The target is a Bacillaceae protein annotated as containing a resolvase/invertase-type recombinase catalytic domain. Its binding site is mostly helical, with exposed aromatic and aliphatic side chains alongside polar and charged ones.

Target sequence: MAFKKLPYKKALVVDVNGNLGHVSDLTEEFSIDIYSVFEIEDEEYKEVRRNIGLTLNFRELLSENDVDVIVVNSISDFSNFEQLFSLVHFFTFIKFNIVFANERIDTGKKQSLFEVLQYVQSSFSKAG

The starting binder is a 76-residue minibinder: MKRRRRRRFDFDLTEEDIKDLKKSLEEMKRWYDMLQEKAKSSPTPEEKKTIREMLEVLKEFIDDYEEILKEIEERQ

Folding the sequences together gives this model.
Amino acid sequence: MAFKKLPYKKALVVDVNGNLGHVSDLTEEFSIDIYSVFEIEDEEYKEVRRNIGLTLNFRELLSENDVDVIVVNSISDFSNFEQLFSLVHFFTFIKFNIVFANERIDTGKKQSLFEVLQYVQSSFSKAG
Amino acid sequence: MKRRRRRRFDFDLTEEDIKDLKKSLEEMKRWYDMLQEKAKSSPTPEEKKTIREMLEVLKEFIDDYEEILKEIEERQ
Repeated sequence: MAFKKLPYKKALVVDVNGNLGHVSDLTEEFSIDIYSVFEIEDEEYKEVRRNIGLTLNFRELLSENDVDVIVVNSISDFSNFEQLFSLVHFFTFIKFNIVFANERIDTGKKQSLFEVLQYVQSSFSKAG
Repeated sequence: MKRRRRRRFDFDLTEEDIKDLKKSLEEMKRWYDMLQEKAKSSPTPEEKKTIREMLEVLKEFIDDYEEILKEIEERQ
């Protein structure tokens, strides 16, 4: 699905496996500033899930720095469903939209976590 | 440092934060139930395997959130 226009100005980039080529393409095309690049290790996905106070503090940090979107390179960069679900859940919980640059998916276009995950599930099953 | 000794939460949660936790828990439970039904009607072993992996992850989140809400109730 192609984007006609994106409303976002400043992104936190989440780096899953070091591949950021699609991030560069997307952010240049739509003039999105990159605030920072954030790596989450596998063990940290579980810790973030279990520490709600840390999650809410991160929301405040991003908002204070005018971050308005999360950008991820590709759904195919994830090695398993747990990593993908944890990331989607985490940012949806703190009310940030996620743009998957390769697939051109914006979670802000869906009304619920269920709709987002159904859409992403079919893509993840093919990518492996 | 990848330590797992931190407490589950160490902050005063607002009423809105608790409401958001409960909403997320209910949404995950609805998704869990829907995937269970889909697994019963799925025609392929590969599809069933994928759904079971998703259910396992959802169960862990649900259990964690239920424990967090229990801790909140015990502190209040």

Binder helix 1 runs past target Phe93, His89 and Phe114, while helix 2 lies against target Phe81, Phe85, His89 and Arg49. All structures and binding outcomes here are computed predictions, with no affinity measurements behind them. Each mutant is compared with the parent, meaning the best design so far, and substitutions are always in the binder.

## Lys2Ala + Phe61Leu

This pair is predicted to be severely damaging. Lys2, in a binder loop, has no lasting target contact, whereas Phe61 on helix 2 rests against target Arg49, Phe85, Ser86 and His89. The mutant cannot be placed reliably on the target. Loss of the broad aromatic ring is the likelier cause, though it is not tested alone.

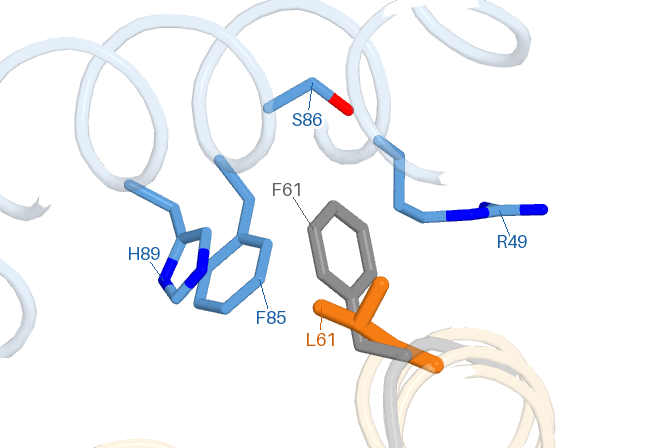
Phe61Leu laid onto the parent's pose near target Arg49, Phe85, Ser86 and His89, with the old side chain gray, the new one orange and target residues blue. Only one of the repeated predictions is pictured each time, with dashes for its possible hydrogen bonds; the discussion ignores those that don't recur across predictions.

## Leu21Asp + Met54Asp

The modelled interaction gets much weaker. In the parent, Leu21 on helix 1 touches target Ile52 and Phe93, and Met54 on helix 2 touches target Phe81 and Gln121. No dependable complex emerges for the mutant. Burying a short, charged side chain against hydrophobic groups is costly, so either aspartate could be responsible.

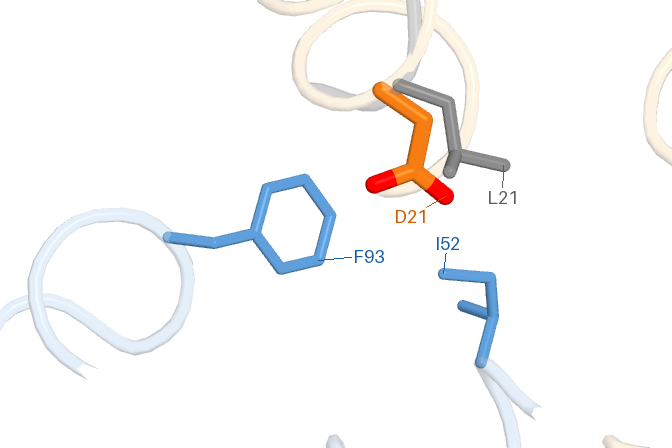
Leu21Asp laid onto the parent's pose, with target Ile52 and Phe93.

## Arg6Lys + Asp20Val + Glu27Asp

The predicted effect is strongly negative. Loop residue Arg6 originally forms a salt bridge with target Glu47. On helix 1, Asp20 pairs with target Lys95 and touches Phe93, while Glu27 hydrogen-bonds to the backbone of target Leu113. Valine cannot keep a salt bridge, but the mutant's placement is too uncertain to show which change matters.

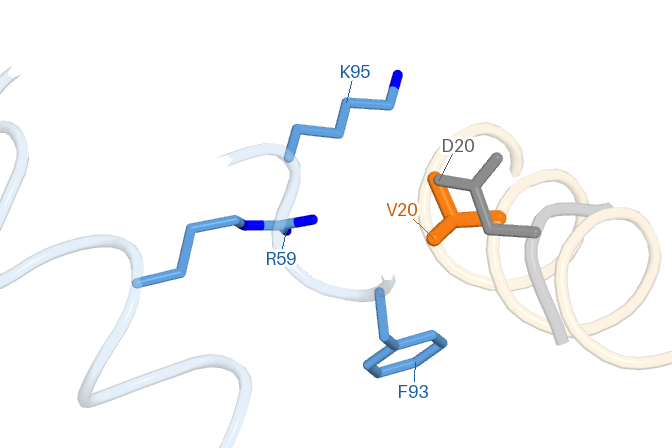
Asp20Val beside target Arg59, Phe93 and Lys95.

## Arg7Gln + Phe61Leu

These substitutions are predicted to be very harmful. Loop residue Arg7 only grazes target Asn51, while Phe61 fills the space by target Phe85 and His89. Again there is no trustworthy bound arrangement. Seeing this with different partner substitutions strengthens the inference that leucine is a poor replacement for the ring at position 61.

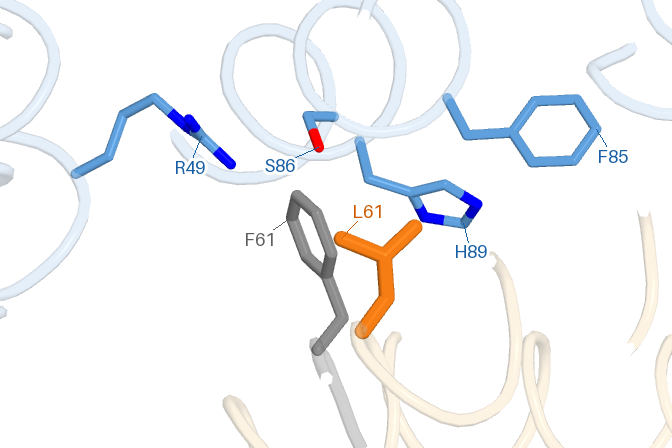
Phe61Leu with target Arg49, Phe85, Ser86 and His89.

## Met28Asn

This single substitution makes the modelled interaction far weaker. Met28 on helix 1 lies against target His89, and the asparagine mutant has no well-defined position on the target. Asparagine is shorter, more polar and less suited to helices, so it may disturb both the packing and the helix.

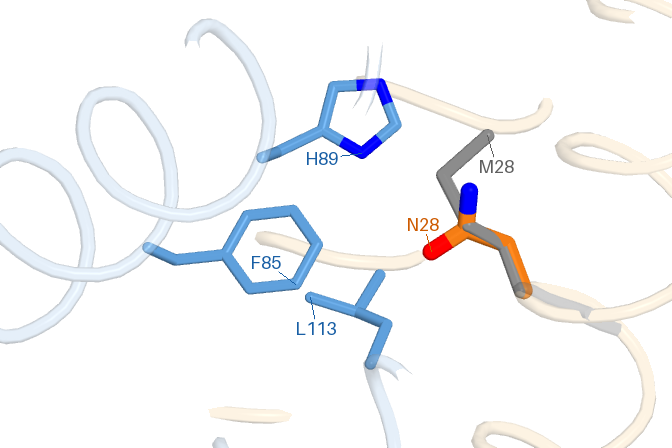
Met28Asn laid onto the parent's pose, with target Phe85, His89 and Leu113.

## Met34Trp

Met34Trp is predicted to be advantageous and becomes the parent. Methionine at this helix 1 position touches target Phe114; tryptophan keeps that contact and also reaches Gln118, probably because its large ring covers more surface. Elsewhere, binder Met28, Trp31 and Thr50 gain contacts with target Phe85, Leu113 and Phe124, respectively. Binder Arg8 also leaves the like-charged target Arg50, and binder Ser24 eases away from target Phe93.

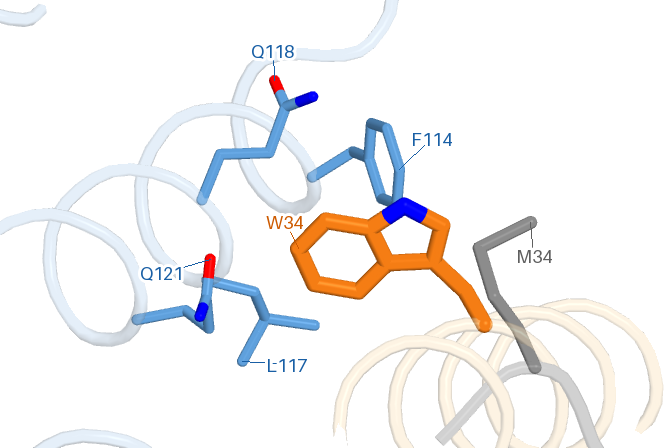
Met34Trp with target Phe114, Leu117, Gln118 and Gln121.

## Leu58Met + Phe61His

A large negative effect is predicted for this helix 2 pair. Met58 keeps leucine's contact with target Phe85 and adds Phe81. His61 stays against Phe85 and hydrogen-bonds to target Ser86, but loses Arg49 and His89, and binder Glu60 loses its salt bridge to Arg49. New polar contacts apparently cannot replace the phenylalanine's packing, although Met58 may share the blame.

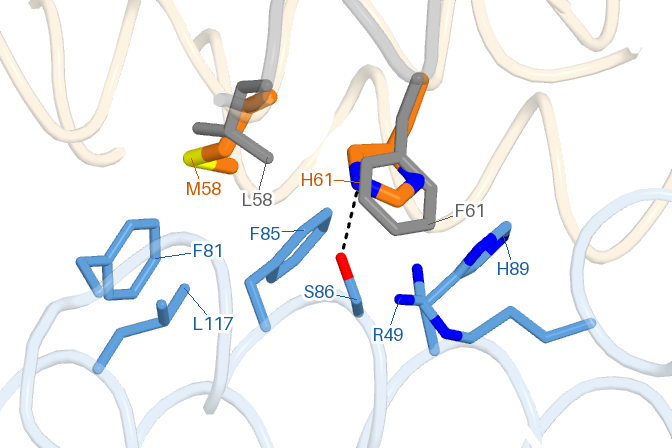
Phe61His and Leu58Met with target Arg49, Phe81, Phe85, Ser86, His89 and Leu117.

## Leu35Val

The modelled interaction gets weaker with Leu35Val. Neither side chain at this helix 1 position steadily touches the target, so direct contacts do not explain the result. Valine's lower helix propensity may alter the binder's shape: binder Asp64 and Tyr65 lose packing against target Arg49 and Ile52, while Trp34 and Glu53 gain contacts.

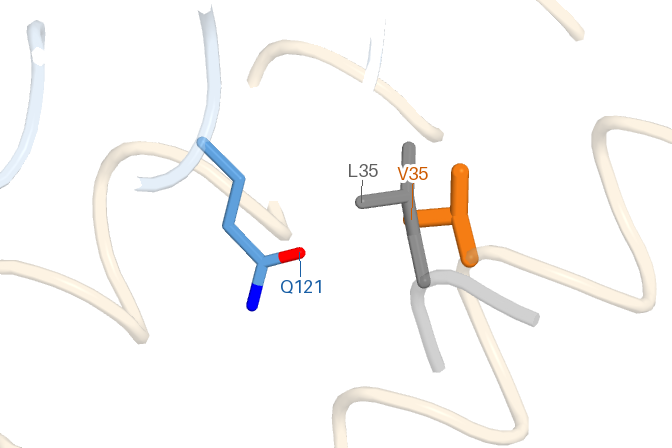
Leu35Val and target Gln121.

## Ser24Arg + Trp31Phe + Thr50Met

Together these are predicted to be helpful, and all are carried forward. Ser24 on helix 1 only brushes the target, but Arg24 hydrogen-bonds to target Thr92 and the His89 backbone while lying along Phe93 and Leu113. Phe31 keeps tryptophan's contacts with target Phe114 and Leu117, trading Phe85 and Leu113 for Phe81, Gln118 and Gln121. On helix 2, position 50 moves from target Phe124 to Ser125.

The binder shifts as a whole, bringing its Glu27 against target Leu113 and Phe114 and taking its Met28 away from Phe85 and His89. Arginine's reach and the smaller ring's fit could both contribute, but this mutant cannot separate them.

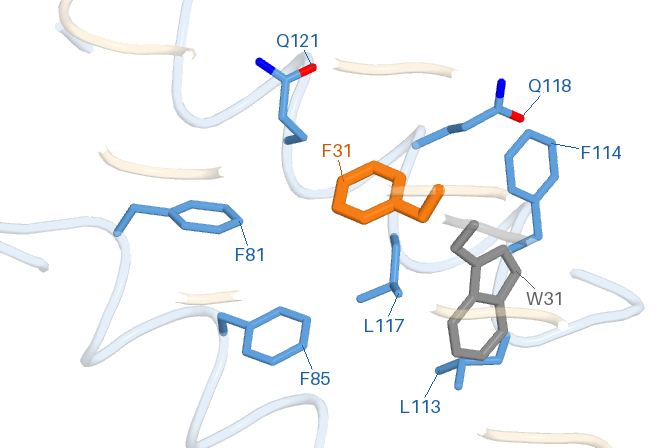
Trp31Phe with target Phe81, Phe85, Leu113, Phe114, Leu117, Gln118 and Gln121.

## Leu21Ile + Arg30His + Ile68Leu

The combination is predicted to be damaging. Ile21 keeps target Phe93 and adds Ile52, His30 on helix 1 retains arginine's contact with target Phe114, and Leu68 on helix 2 meets Ile52 more fully. However, binder Glu27 loses its packing and backbone hydrogen bond with Phe114, which may outweigh the added hydrophobic contact.

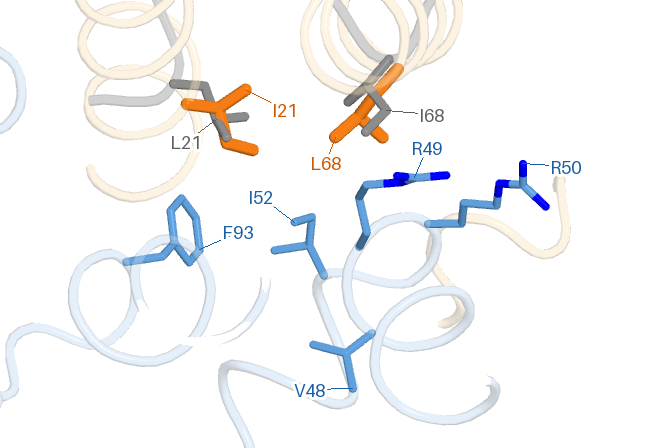
Leu21Ile and Ile68Leu with target Val48, Arg49, Arg50, Ile52 and Phe93.

## Phe11Met + Glu27Gly + Met54Leu

Here the modelled interaction weakens sharply. In the parent, loop residue Phe11 hardly meets target Gly53, Glu27 engages target Leu113 and Phe114, and Met54 contacts target Phe81, Gln121 and Phe124. The mutant's binding mode is unresolved. Glycine removes a hydrogen-bonding side chain and destabilizes helices, making it a plausible cause, but the other changes cannot be cleared.

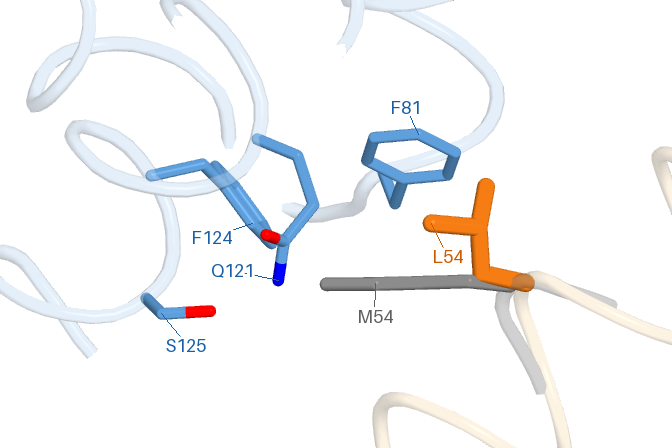
Met54Leu laid onto the parent's pose, with target Phe81, Gln121, Phe124 and Ser125.

## Tyr65Trp

The predicted effect of Tyr65Trp is negative. Tyr65 on helix 2 both touches and hydrogen-bonds to target His89. Tryptophan keeps the packing and reaches target Ile52, but loses the hydrogen bond, and binder Glu27 no longer rests against target Phe114. The tyrosine hydroxyl seems more useful here than extra ring area.

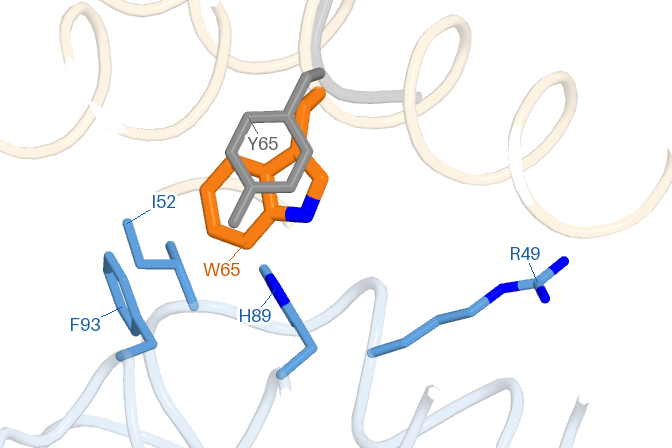
Tyr65Trp with target Arg49, Ile52, His89 and Phe93.

## Asp10Pro + Glu27Asp

This mutant is predicted to be tolerated, with no clear gain, so the parent stays. Loop position 10 has no steady target contact either way. Asp27 still touches target Leu113 and Phe114, and its backbone hydrogen bond moves from Phe114 to Leu113. Either acid apparently serves in this pose, which suggests Glu27Asp was not the main problem alongside Arg6Lys and Asp20Val, though that parent differed.

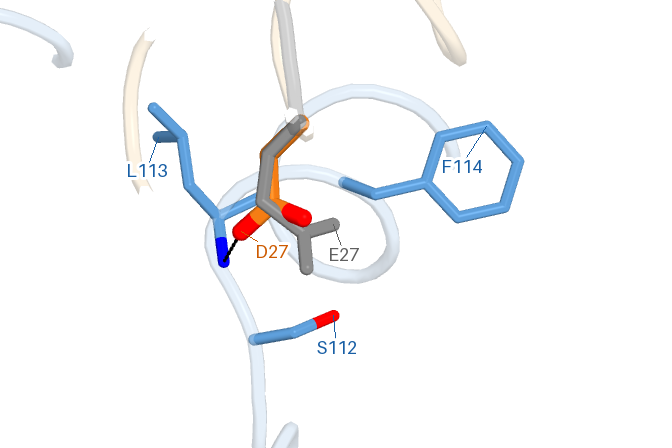
Glu27Asp with target Ser112, Leu113 and Phe114.

## Leu21Ile

Alone, Leu21Ile is predicted to be harmless, but it is not kept. Both isomers lie against target Phe93, offering similar hydrophobic surface. The earlier loss with Leu21Ile + Arg30His + Ile68Leu therefore probably comes from the other substitutions or from the combination.

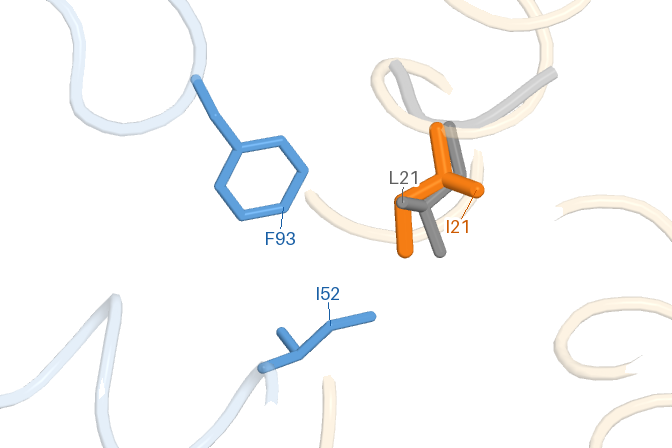
Leu21Ile with target Ile52 and Phe93.

## Glu27Asp + Met54Gln

The modelled interaction gets stronger, and this mutant becomes the parent. Asp27 again hydrogen-bonds to the backbone of target Leu113. Gln54 keeps methionine's contact with target Phe81, gives up Phe124, and turns simple packing against Gln121 into a hydrogen bond. Binder Glu60 also regains its salt bridge to target Arg49.

Since Glu27Asp made little difference alongside Asp10Pro, Gln54 is the likelier contributor, though it is not tested alone. Unlike aspartate, glutamine is uncharged and about as long as methionine; unlike leucine, it can hydrogen-bond through its side chain.

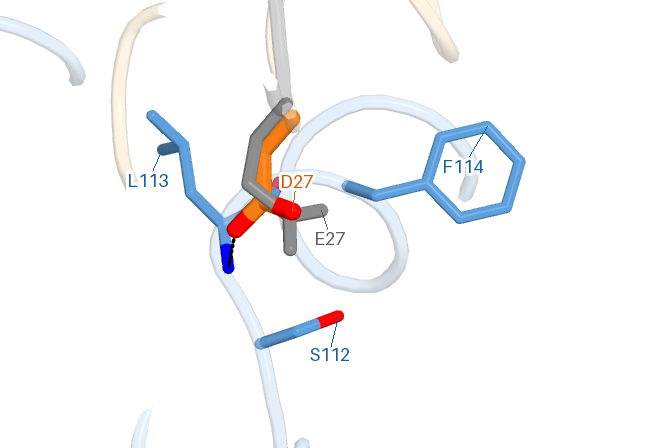
Glu27Asp beside target Ser112, Leu113 and Phe114.

## Leu21Ile with Asp27 and Gln54 in place

The predicted effect is neutral, and leucine stays. Ile21 keeps target Phe93 but loses the contact that Leu21 makes with Ile52 in this parent. Binder Phe11 meanwhile settles against target Ile52 and Leu56, perhaps compensating.

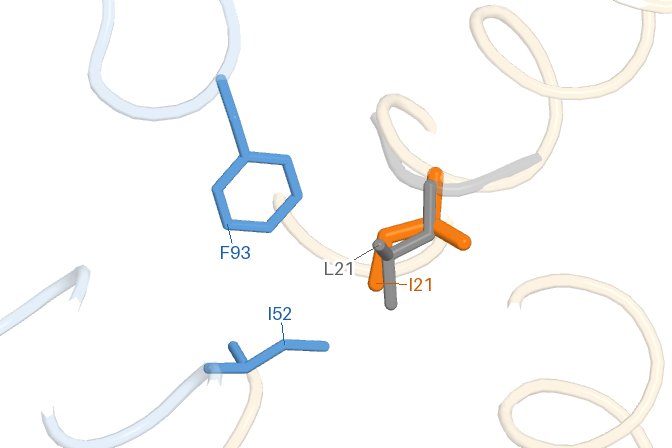
Leu21Ile near target Ile52 and Phe93.

## Arg24Ser + Glu67Asp

This pair is predicted to be harmful. Ser24 only skims target His89, Phe93 and Leu113, losing arginine's packing and its hydrogen bonds to Thr92 and the His89 backbone. Position 67 on helix 2 has no steady target contact before or after. The loss thus points to Arg24, although aspartate could also weaken helix 2.

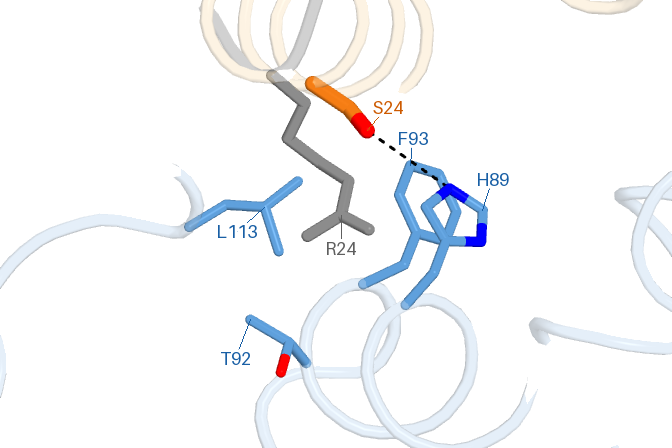
Arg24Ser with target His89, Thr92, Phe93 and Leu113.

## What the predictions favor

The best design carries Ser24Arg + Glu27Asp + Trp31Phe + Met34Trp + Thr50Met + Met54Gln. It has a confidently modelled interface and is predicted to bind much more strongly than the starting binder.

Final sequence: MKRRRRRRFDFDLTEEDIKDLKKRLEDMKRFYDWLQEKAKSSPTPEEKKMIREQLEVLKEFIDDYEEILKEIEERQ

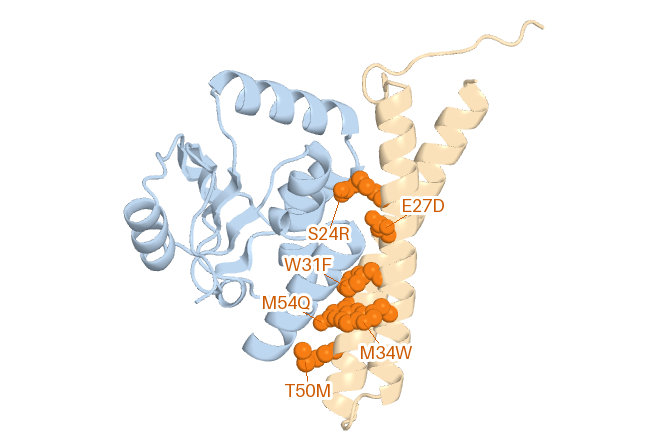
The final complex, with the target pale blue, the binder pale orange and side chains that differ from the start as orange spheres.

The predictions favor aromatic side chains over the target's exposed rings. Binder Phe61 sits by target Phe85 and His89, while Phe31 and Trp34 cover target Phe114 and Gln118. Binder position 21 accepts leucine or isoleucine against target Phe93.

Around this packing, they favor polar groups that reach a specific partner. Binder Arg24 bonds to target Thr92 and the His89 backbone, an acid at 27 to the backbone at Leu113 or Phe114, Gln54 to Gln121, and Tyr65 to His89. Binder Asp20, Glu60 and Asp64 complement the target's positive Lys95, Arg49 and Arg50.

The clearest things to avoid are asparagine at binder position 28, valine at 35 and tryptophan at 65, each predicted to weaken binding by itself. Combined substitutions also argue against leucine or histidine at 61, aspartate at 21 or 54, valine at 20, glycine at 27 and serine at 24. Added contact alone is no guarantee of a predicted gain, especially when an existing hydrogen bond is lost.